Engineer: The target is a bacterial phosphoesterase: MTRLFITADIHGSLNTWMTIKGLMKPADCLVIAGDLFDTRYGNYSHTDFQPEFIKEDIQKLSQKVYYVYGNCDVPSFFPGYGSTLGFTTLGKNIFLHHGHGTPPIPENTDVIISGHTHCCCLEKKGAQVFMNPGSLTNPRNNVYTYGIIDKFKAEIWDLKTGRSLGAMDL

The starting nanobody, numbered sequentially along its chain, is: QVQLVESGGGLVQPGRSLRLSCAASGYTGSIVYAAWYRQAPGKQRELVASIIRNGDTYYADSVKGRFTISRDNGKNTVYLQMNSLKPEDTAVYYCNVNPNLYWGQGTQVTVSS

Predicted starting complex, target first:
């Protein structure tokens, strides 16, 4: 069954990147709501900061990748993307952005995915679902999370407990 | 309540081998990422090797070809086979699972020159 694996704010962490690959299933699509690399502010003296390795490895993935730049990413480091992305999958119109700006949300959007705050959020506002997956690298609320979307629901999962923190029907 | 217990460290001569083990207990979720780090006196902790659930690995350049990380799929145990040990491999070795969440207490490896 096709799922969207939703993450954000990796900030060049090799161990977070490897963890995400370990959590993914073969049929998953990967959705990254910005700040994947953080080559603008990252500290190369930390052995876990490996943006070049991640850049090479993500291009070898067999899974479909949906990605937008965050405020800490330098576009010339990994060119070919934008600050927003609209796409349709699972019968839903999805709008992806990082969240450091306020881009106009396209008409008929069912799911809005963002990051930036490093705090997970899952809300329903009218017919629209808003998801922030939080961060698996440095969550500001100390809860290490990722998002999962399938044809029935959107969920936030807690890495520490291996359990869902909440779900919204789609 | 999650505890990681490292074992297998010790004092060895250069060129010899050691096998480190890390046993995880109290964890109800899947171990999807595991790693070995090391820290020599006066140095930063550095990533040595990592492995994920599908078997993909990473090795630091200083240990490639000499060290092998593995895991037991039926147990929550991670291993580091360290061959051709050198004095510069002397460090406290730490197990890490599911990054930023769980660390062991460390096991000393000393390679006498």
């Amino acid at each position: 069954m096709t799922r969207l694996f939703i993450t954000a704010d990796i900030h060049g962490s090799l161990n977070t990147w490897m963890t995400i690959k370990g959590l993914m299933k073969p049929a998953d699509c990967l959705v990254i709501a910005g700040d994947l690399f953080d080559t603008r502010y990252g500290n190369y003296s930390h052995t876990d900061f490996q943006p070049e390795f991640i850049k090479e490895d993500i291009q070898k993935l067999s899974q479909k990748v949906y990605y937008v730049y965050g405020n800490c990413d330098v576009p010339s480091f990994f060119p070919g993307y934008g600050s927003t992305l609209g796409f349709t999958t699972l019968g839903k119109n999805i709008f992806l952005h990082h969240g450091h700006g306020t881009p106009p949300i396209p008409e008929n959007t069912d799911v809005i995915i963002s990051g930036h705050t490093h705090c997970c959020c899952l809300e329903k506002k009218g017919a629209q679902v808003f998801m922030n997956p939080g961060s698996l690298t440095n969550p500001r609320n100390n809860v290490y999370t990722y998002g999962i979307i399938d044809k029935f629901k959107a969920e936030i999962w807690d890495l520490k407990t291996g359990r869902s923190l909440g779900a919204m029907d789609l | 309540q999650v505890q990681l217990v490292e074992s297998g460290g010790g004092l060895v001569q250069p060129g010899r081998s050691l096998r480190l083990s890390c046993a995880a207990s109290g964890y109800t979720g899947s171990i999807v990422y595991a790693a070995w780090y090391r820290q020599a006196p006066g140095k930063q902790r550095e990533l040595v090797a990592s492995i994920i659930r599908n078997g993909d690995t990473y090795y630091a350049d200083s240990v490639k070809g000499r060290f092998t990380i593995s895991r037991d799929n039926g147990k929550n145990t991670v291993y580091l086979q360290m061959n051709s040990l050198k004095p510069e491999d002397t460090a406290v070795y730490y197990c890490n699972v599911n990054p930023n969440l769980y660390w062991g207490q460390g096991t000393q490896v000393t390679v006498s020159s």

Analyst: All structures and binding effects here are computed, not measured.

Engineer: What do the binder edits S50K and I52Y do in CDR2?

Analyst: The modelled interface deteriorates sharply, and no reliable pose emerges. In the parent, I52 rests against the target's M18, K21 and G22, while S50 grazes M18. Both replacements are larger and may crowd that helix.

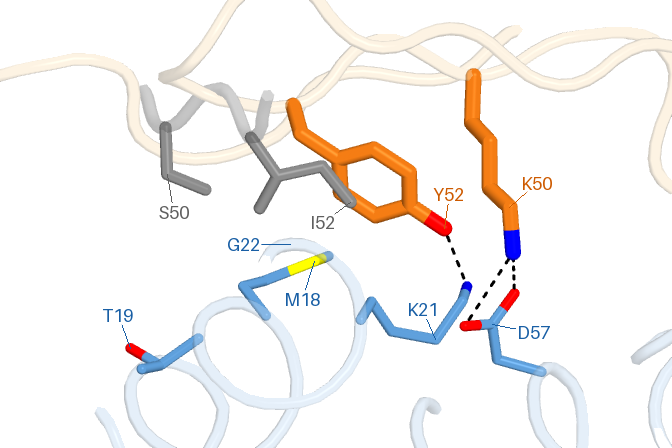
I52Y and S50K beside target M18, T19, K21, G22 and D57, with old side chains gray, new ones orange and target residues blue. In every panel, a dashed line is a polar contact in that particular model; the text counts only contacts that most of the models share.

Engineer: How about Y33R, R53F, P99G and L101P?

Analyst: They are expected to hurt badly, leaving the binder's placement uncertain. The parent's Y33 lies on target N15, M18 and T19, and its R53 hydrogen-bonds to the target's G22 backbone. In CDR3, P99 meets target N15 and T19, while L101 covers target Y144, L159 and K160. With all three loops altered, no single edit can be blamed.

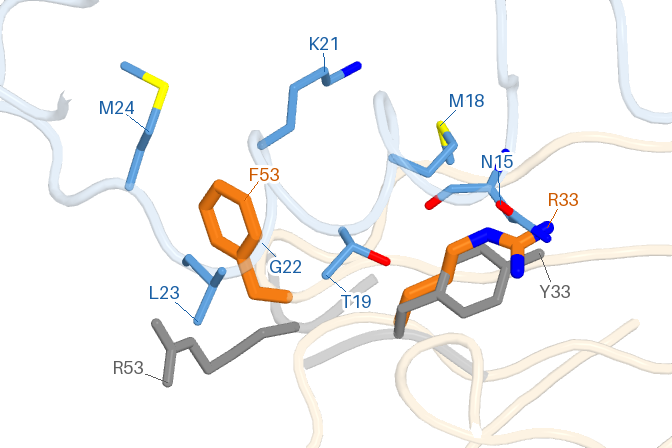
Y33R and R53F near target N15, M18, T19 and G22, with the variant laid onto the parent's pose.

Engineer: And Y33G, R53V, D56L and Y102H?

Analyst: This variant is predicted to bind far more weakly, with no dependable pose. Glycine removes the ring at 33, valine lacks arginine's hydrogen-bonding side chain, and leucine cannot keep D56's salt bridge to target K21. Y102's hydrogen bond to the target's K160 backbone is also at risk.

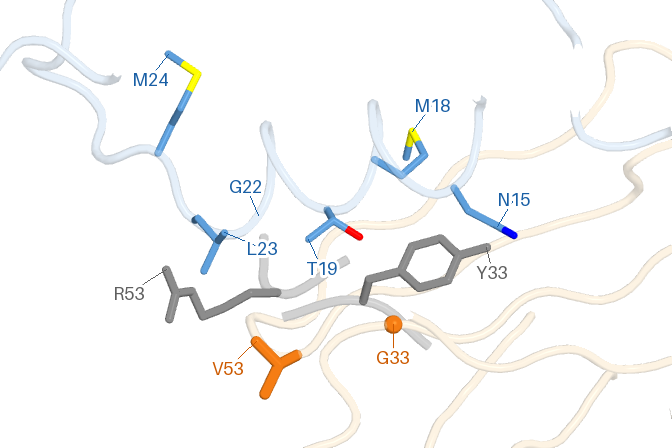
Y33G and R53V with target N15, M18, T19, G22 and L23.

Engineer: What happens with Y33H and Y58W?

Analyst: The modelled interface improves greatly, and this becomes the parent. In CDR1, H33 keeps tyrosine's packing and adds hydrogen bonds to target T19 and the N15 backbone. In CDR2, W58 retains target L14 and F53 and also reaches Q50, while binder S50 settles against target M18. A compact polar ring plausibly suits the partly polar helix, though the edits share the credit.

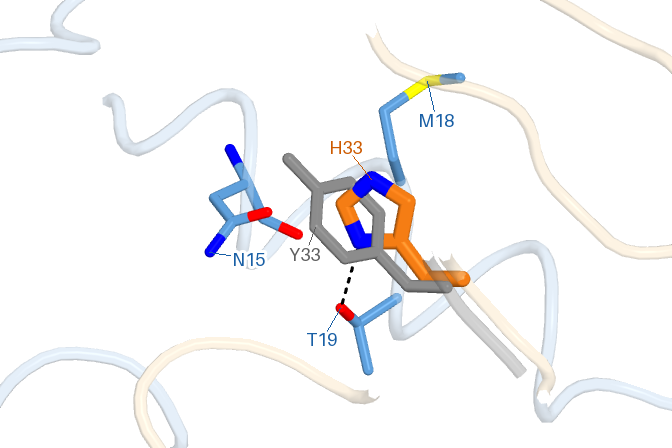
Y33H beside target N15, M18 and T19.

Engineer: What about H33M with N100Y?

Analyst: Predicted binding is about unchanged, so the parent stays. M33 packs against target M18 and T19 without histidine's hydrogen bonds, and Y100 meets target Y144 as asparagine did. Either those bonds are dispensable or the tyrosine compensates.

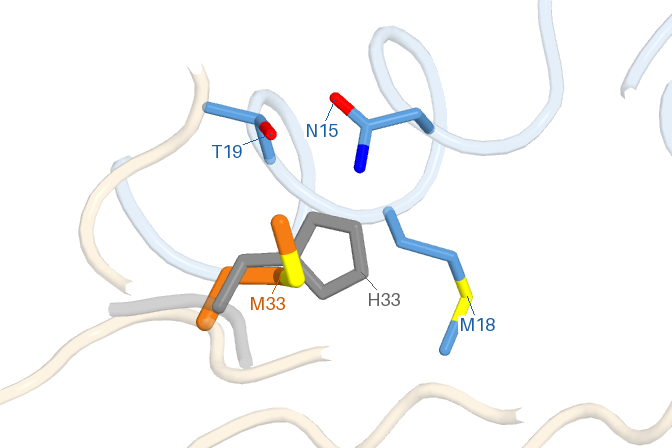
H33M beside target N15, M18 and T19.

Engineer: How do R53S, N100L and Y102A fare?

Analyst: They are expected to help, and all carry forward. S53 keeps the hydrogen bond to the target's G22 backbone with a much shorter side chain. L100 leaves target Y144 and only brushes K160, and A102 gives up its bond to K160. The gain may be indirect: binder N96 and N98 now hydrogen-bond to target N15, and binder V32 reaches target T19.

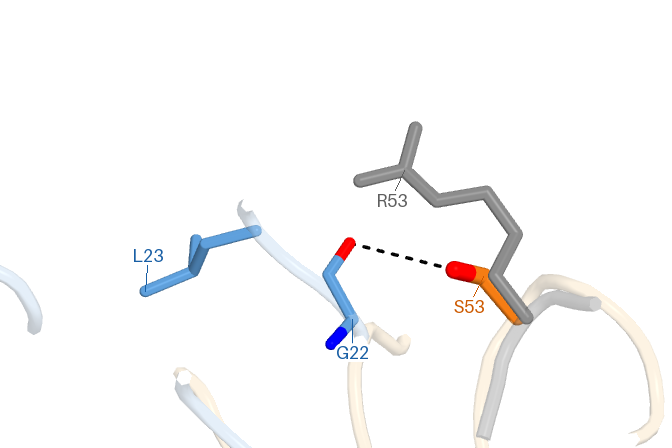
R53S next to target G22 and L23.

Engineer: What comes of S30R and N98L?

Analyst: The variant is predicted to bind more weakly. R30 merely skims target G22, where serine had no steady partner. L98 still packs on target T19 but cannot make asparagine's hydrogen bonds to N15 and T19. Binder N96 also lets go of target N15, so lost polar pairing may be the cost here.

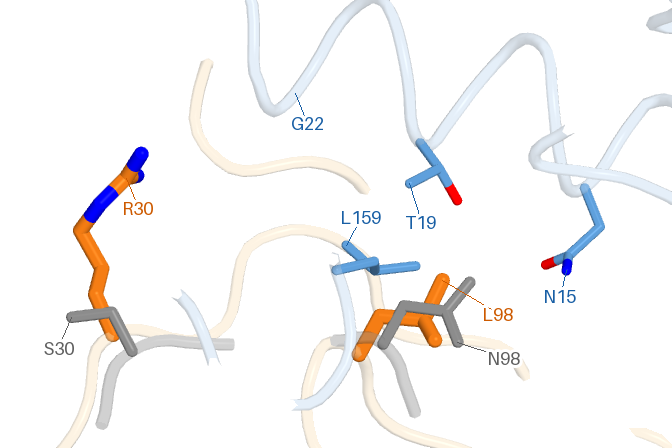
N98L and S30R with target N15, T19, G22 and L159.

Engineer: Suppose the edits are W58L, N98L and P99V?

Analyst: The modelled interface deteriorates greatly. L58 keeps target L14 and F53 and trades Q50 for M18. L98 loses asparagine's hydrogen bonds and hardly reaches target N15 or L159, while V99 meets L159 as proline did. In the framework, Y37 loses its bond to target N15 and L47 leaves target L14, suggesting a wider loosening.

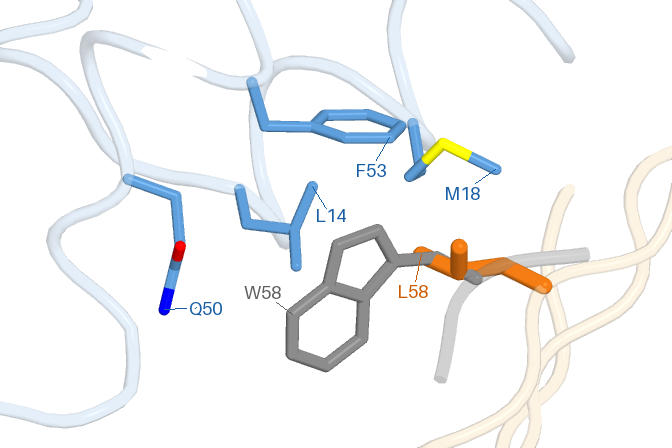
W58L among target L14, M18, Q50 and F53.

Engineer: And S53L with N98D?

Analyst: That pair is expected to hurt considerably. L53 loses serine's bond to the target's G22 backbone and finds no lasting contact. D98 holds target T19 but drops N15, perhaps because aspartate, unlike asparagine, has no side-chain hydrogen to donate.

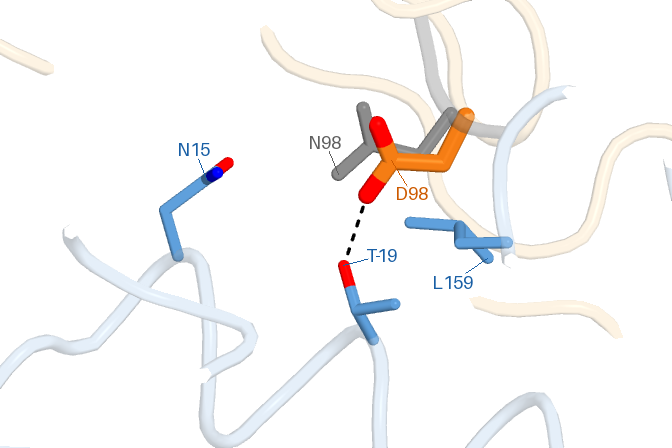
N98D with target N15, T19 and L159.

Engineer: What do I52Y, S53Q, D56Y and P99V give?

Analyst: Predicted binding is much weaker, and the pose is unresolved. The CDR2 edits all add bulk where the parent fits against target M18, K21 and G22, and Y56 removes the charge that paired with K21. Crowding is plausible, but V99's part cannot be separated.

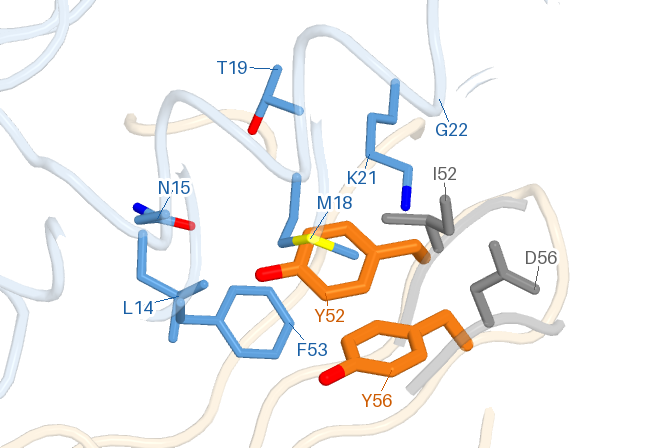
I52Y and D56Y near target L14, M18, K21, G22 and F53.

Engineer: How about S53E, N98D and P99V?

Analyst: The modelled interface deteriorates markedly. E53 loses the bond to target G22; a carboxylate is a poor partner for a backbone carbonyl. D98 keeps only a bond from its own backbone to target N15. V99 moves from target L159 to N15, T19 and Y144, while binder L101 leaves Y144 and L159, suggesting that CDR3 has shifted.

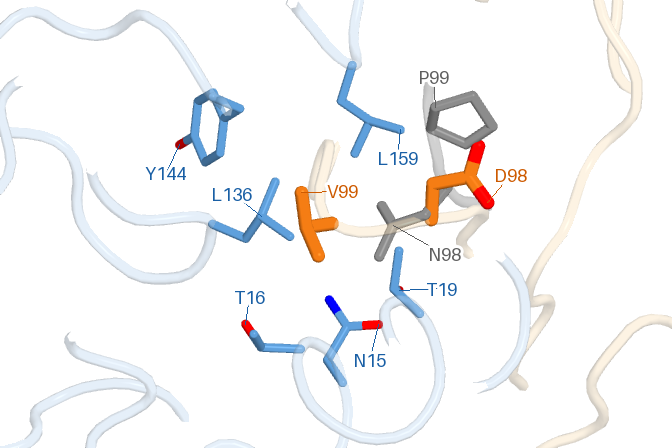
P99V and N98D with target N15, T19, Y144 and L159, the old binder laid onto the new pose.

Engineer: What about W58Y, L100P and L101E?

Analyst: There is little predicted change, and the parent stays. Y58 covers tryptophan's target partners plus M18, and P100, like leucine, makes only glancing contact. E101 gives up packing on target Y144 and L159 but forms a salt bridge with K160, possibly an even trade.

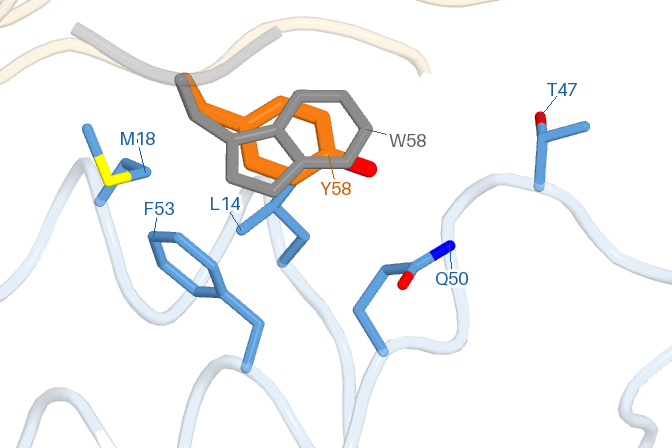
W58Y with target L14, M18, T47, Q50 and F53.

Engineer: And T57K, W58L and L101F?

Analyst: These are expected to hurt. K57 loses threonine's faint contact with target M18, L58 exchanges target Q50 for M18, and F101 keeps leucine's partners. Binder D56 loses its salt bridge to target K21, perhaps disturbed by the new positive charge next door.

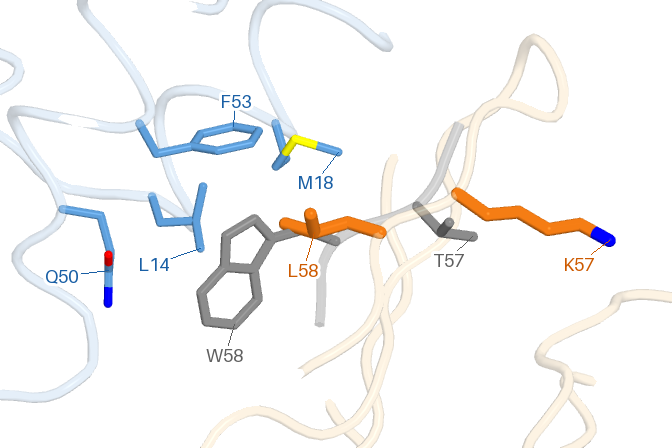
W58L and T57K with target L14, M18, Q50 and F53.

Engineer: What happens with W58L, N98L, P99V and A102Y?

Analyst: The variant is predicted to bind more tightly and becomes the parent. L58 sits on the target's hydrophobic L14, M18 and F53. L98 exchanges hydrogen bonds for packing on target L159, and V99 spans target T19, Y144 and L159. Binder Y27 gains contacts with target L159 and T161, and framework Q44 bonds to the target's S45 backbone.

The same edits without A102Y fared far worse, so restoring tyrosine makes the difference in this setting. Y102 only grazes target K160, which does not explain the effect; it may help position CDR3.

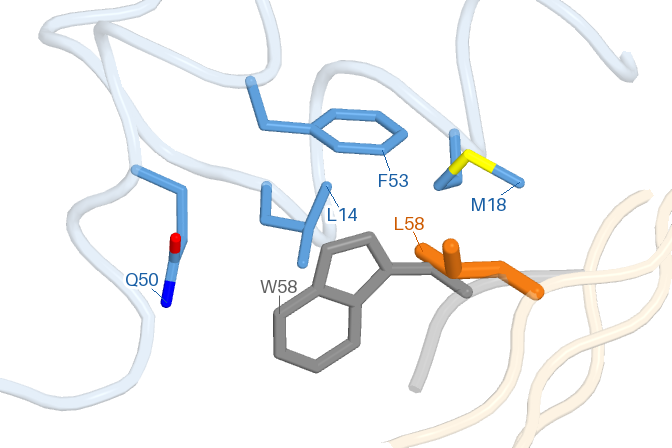
W58L beside target L14, M18, Q50 and F53.

Engineer: How do H33F and L98D fare?

Analyst: The modelled interface deteriorates substantially. F33 keeps histidine's packing but cannot hydrogen-bond to target T19, and D98 leaves target L159 for T19. CDR1 rearranges too: T28 and G29 bond to the target's K160 backbone while Y27 loses its hold. Every variant with D98 has fared poorly, though always alongside other edits.

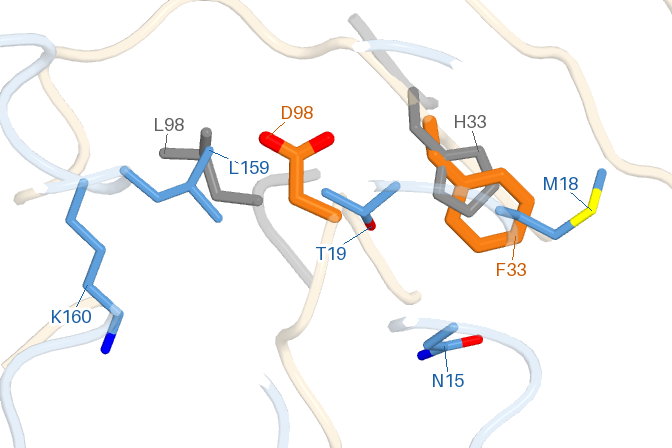
H33F and L98D with target N15, M18, T19, L159 and K160.

Engineer: What about L58M and L98I?

Analyst: Weaker binding is predicted. M58 keeps target L14 and F53 but loses M18, while I98 still meets target L159. Both remain hydrophobic, so side-chain shape probably matters here.

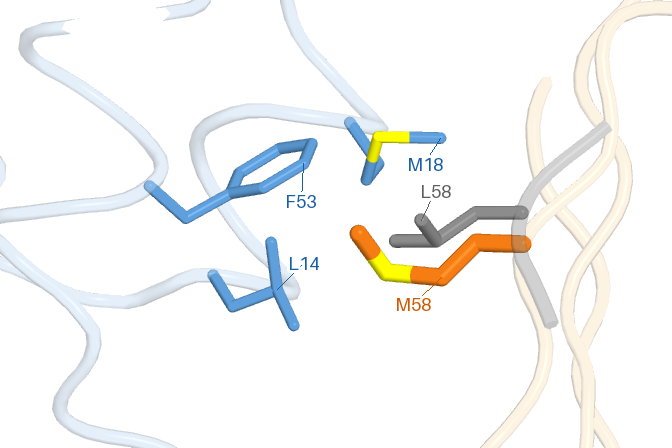
L58M with target L14, M18 and F53.

Engineer: And I52Y with L58Q?

Analyst: They are expected to hurt severely, and no trustworthy pose remains. Glutamine brings a polar amide to the position facing target L14, M18 and F53. Tyrosine at 52 has accompanied an uncertain pose each time, suggesting too little room against the target helix.

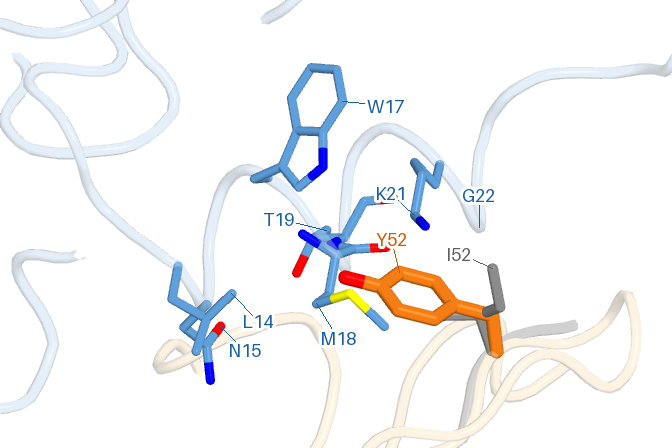
I52Y near target M18, K21 and G22, with the variant laid onto the parent's pose.

Engineer: What do V32S and I52V do?

Analyst: The variant is predicted to bind much more weakly. S32 stays against target G22 and L23 and adds a bond to the T19 backbone, and binder D56 regains its salt bridge with target K21. However, V52 no longer reaches target G22. Both edits remove nonpolar surface, which the new polar contacts apparently cannot replace.

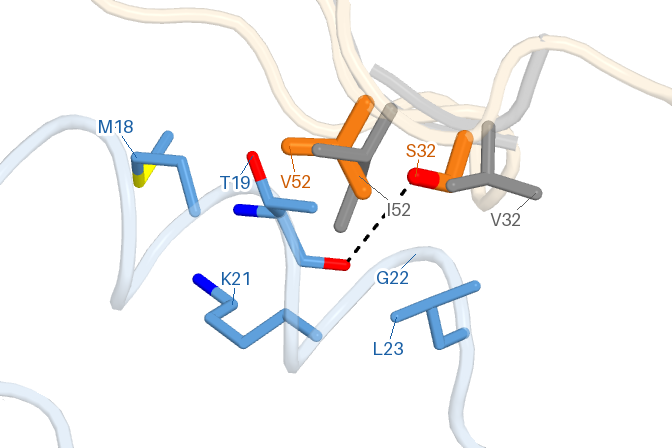
I52V and V32S with target M18, T19, K21, G22 and L23.

Engineer: Which design comes out best overall?

Analyst: The current parent, with a confidently modelled interface and much tighter predicted binding than the start. It carries Y33H, R53S, Y58L, N98L, P99V and N100L, with Y102 restored: QVQLVESGGGLVQPGRSLRLSCAASGYTGSIVHAAWYRQAPGKQRELVASIISNGDTLYADSVKGRFTISRDNGKNTVYLQMNSLKPEDTAVYYCNVLVLLYWGQGTQVTVSS

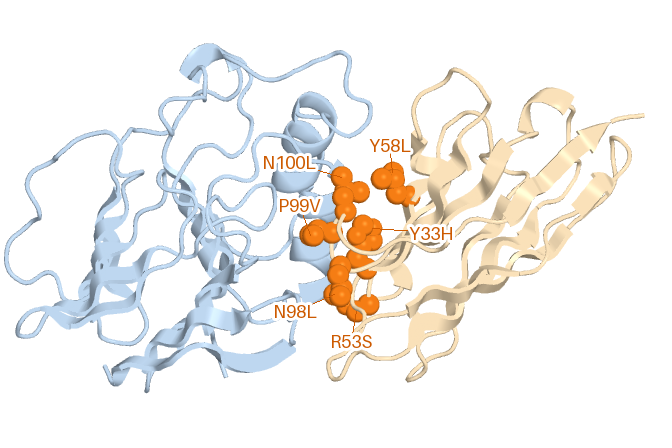
The whole final complex, target pale blue and binder pale orange, with side chains that differ from the start as orange spheres.

Engineer: What does this target want from a binder?

Analyst: The predictions favor close nonpolar packing along the target helix from L14 to L23, with well-placed hydrogen bonds. On the binder, that means valine at 32 and isoleucine at 52 around target G22, and leucine or an aromatic at 58 against target L14 and F53. Histidine at 33 both packs and bonds to target T19, although methionine was tolerated in one combination. Serine at 53 supplies a donor for the target's G22 backbone, and binder Y37 and N96 pair with target N15.

At the target's Y144, L159 and K160 patch, the predictions favor binder L98, V99 and L101, provided Y102 accompanies them, with Y27 bonding to the target's L159 backbone.

They disfavor variants with tyrosine at 52, smaller residues at 32 and 52 together, aspartate at 98, or a nonpolar or acidic residue at 53. These edits all came in combinations, so each warning is an inference.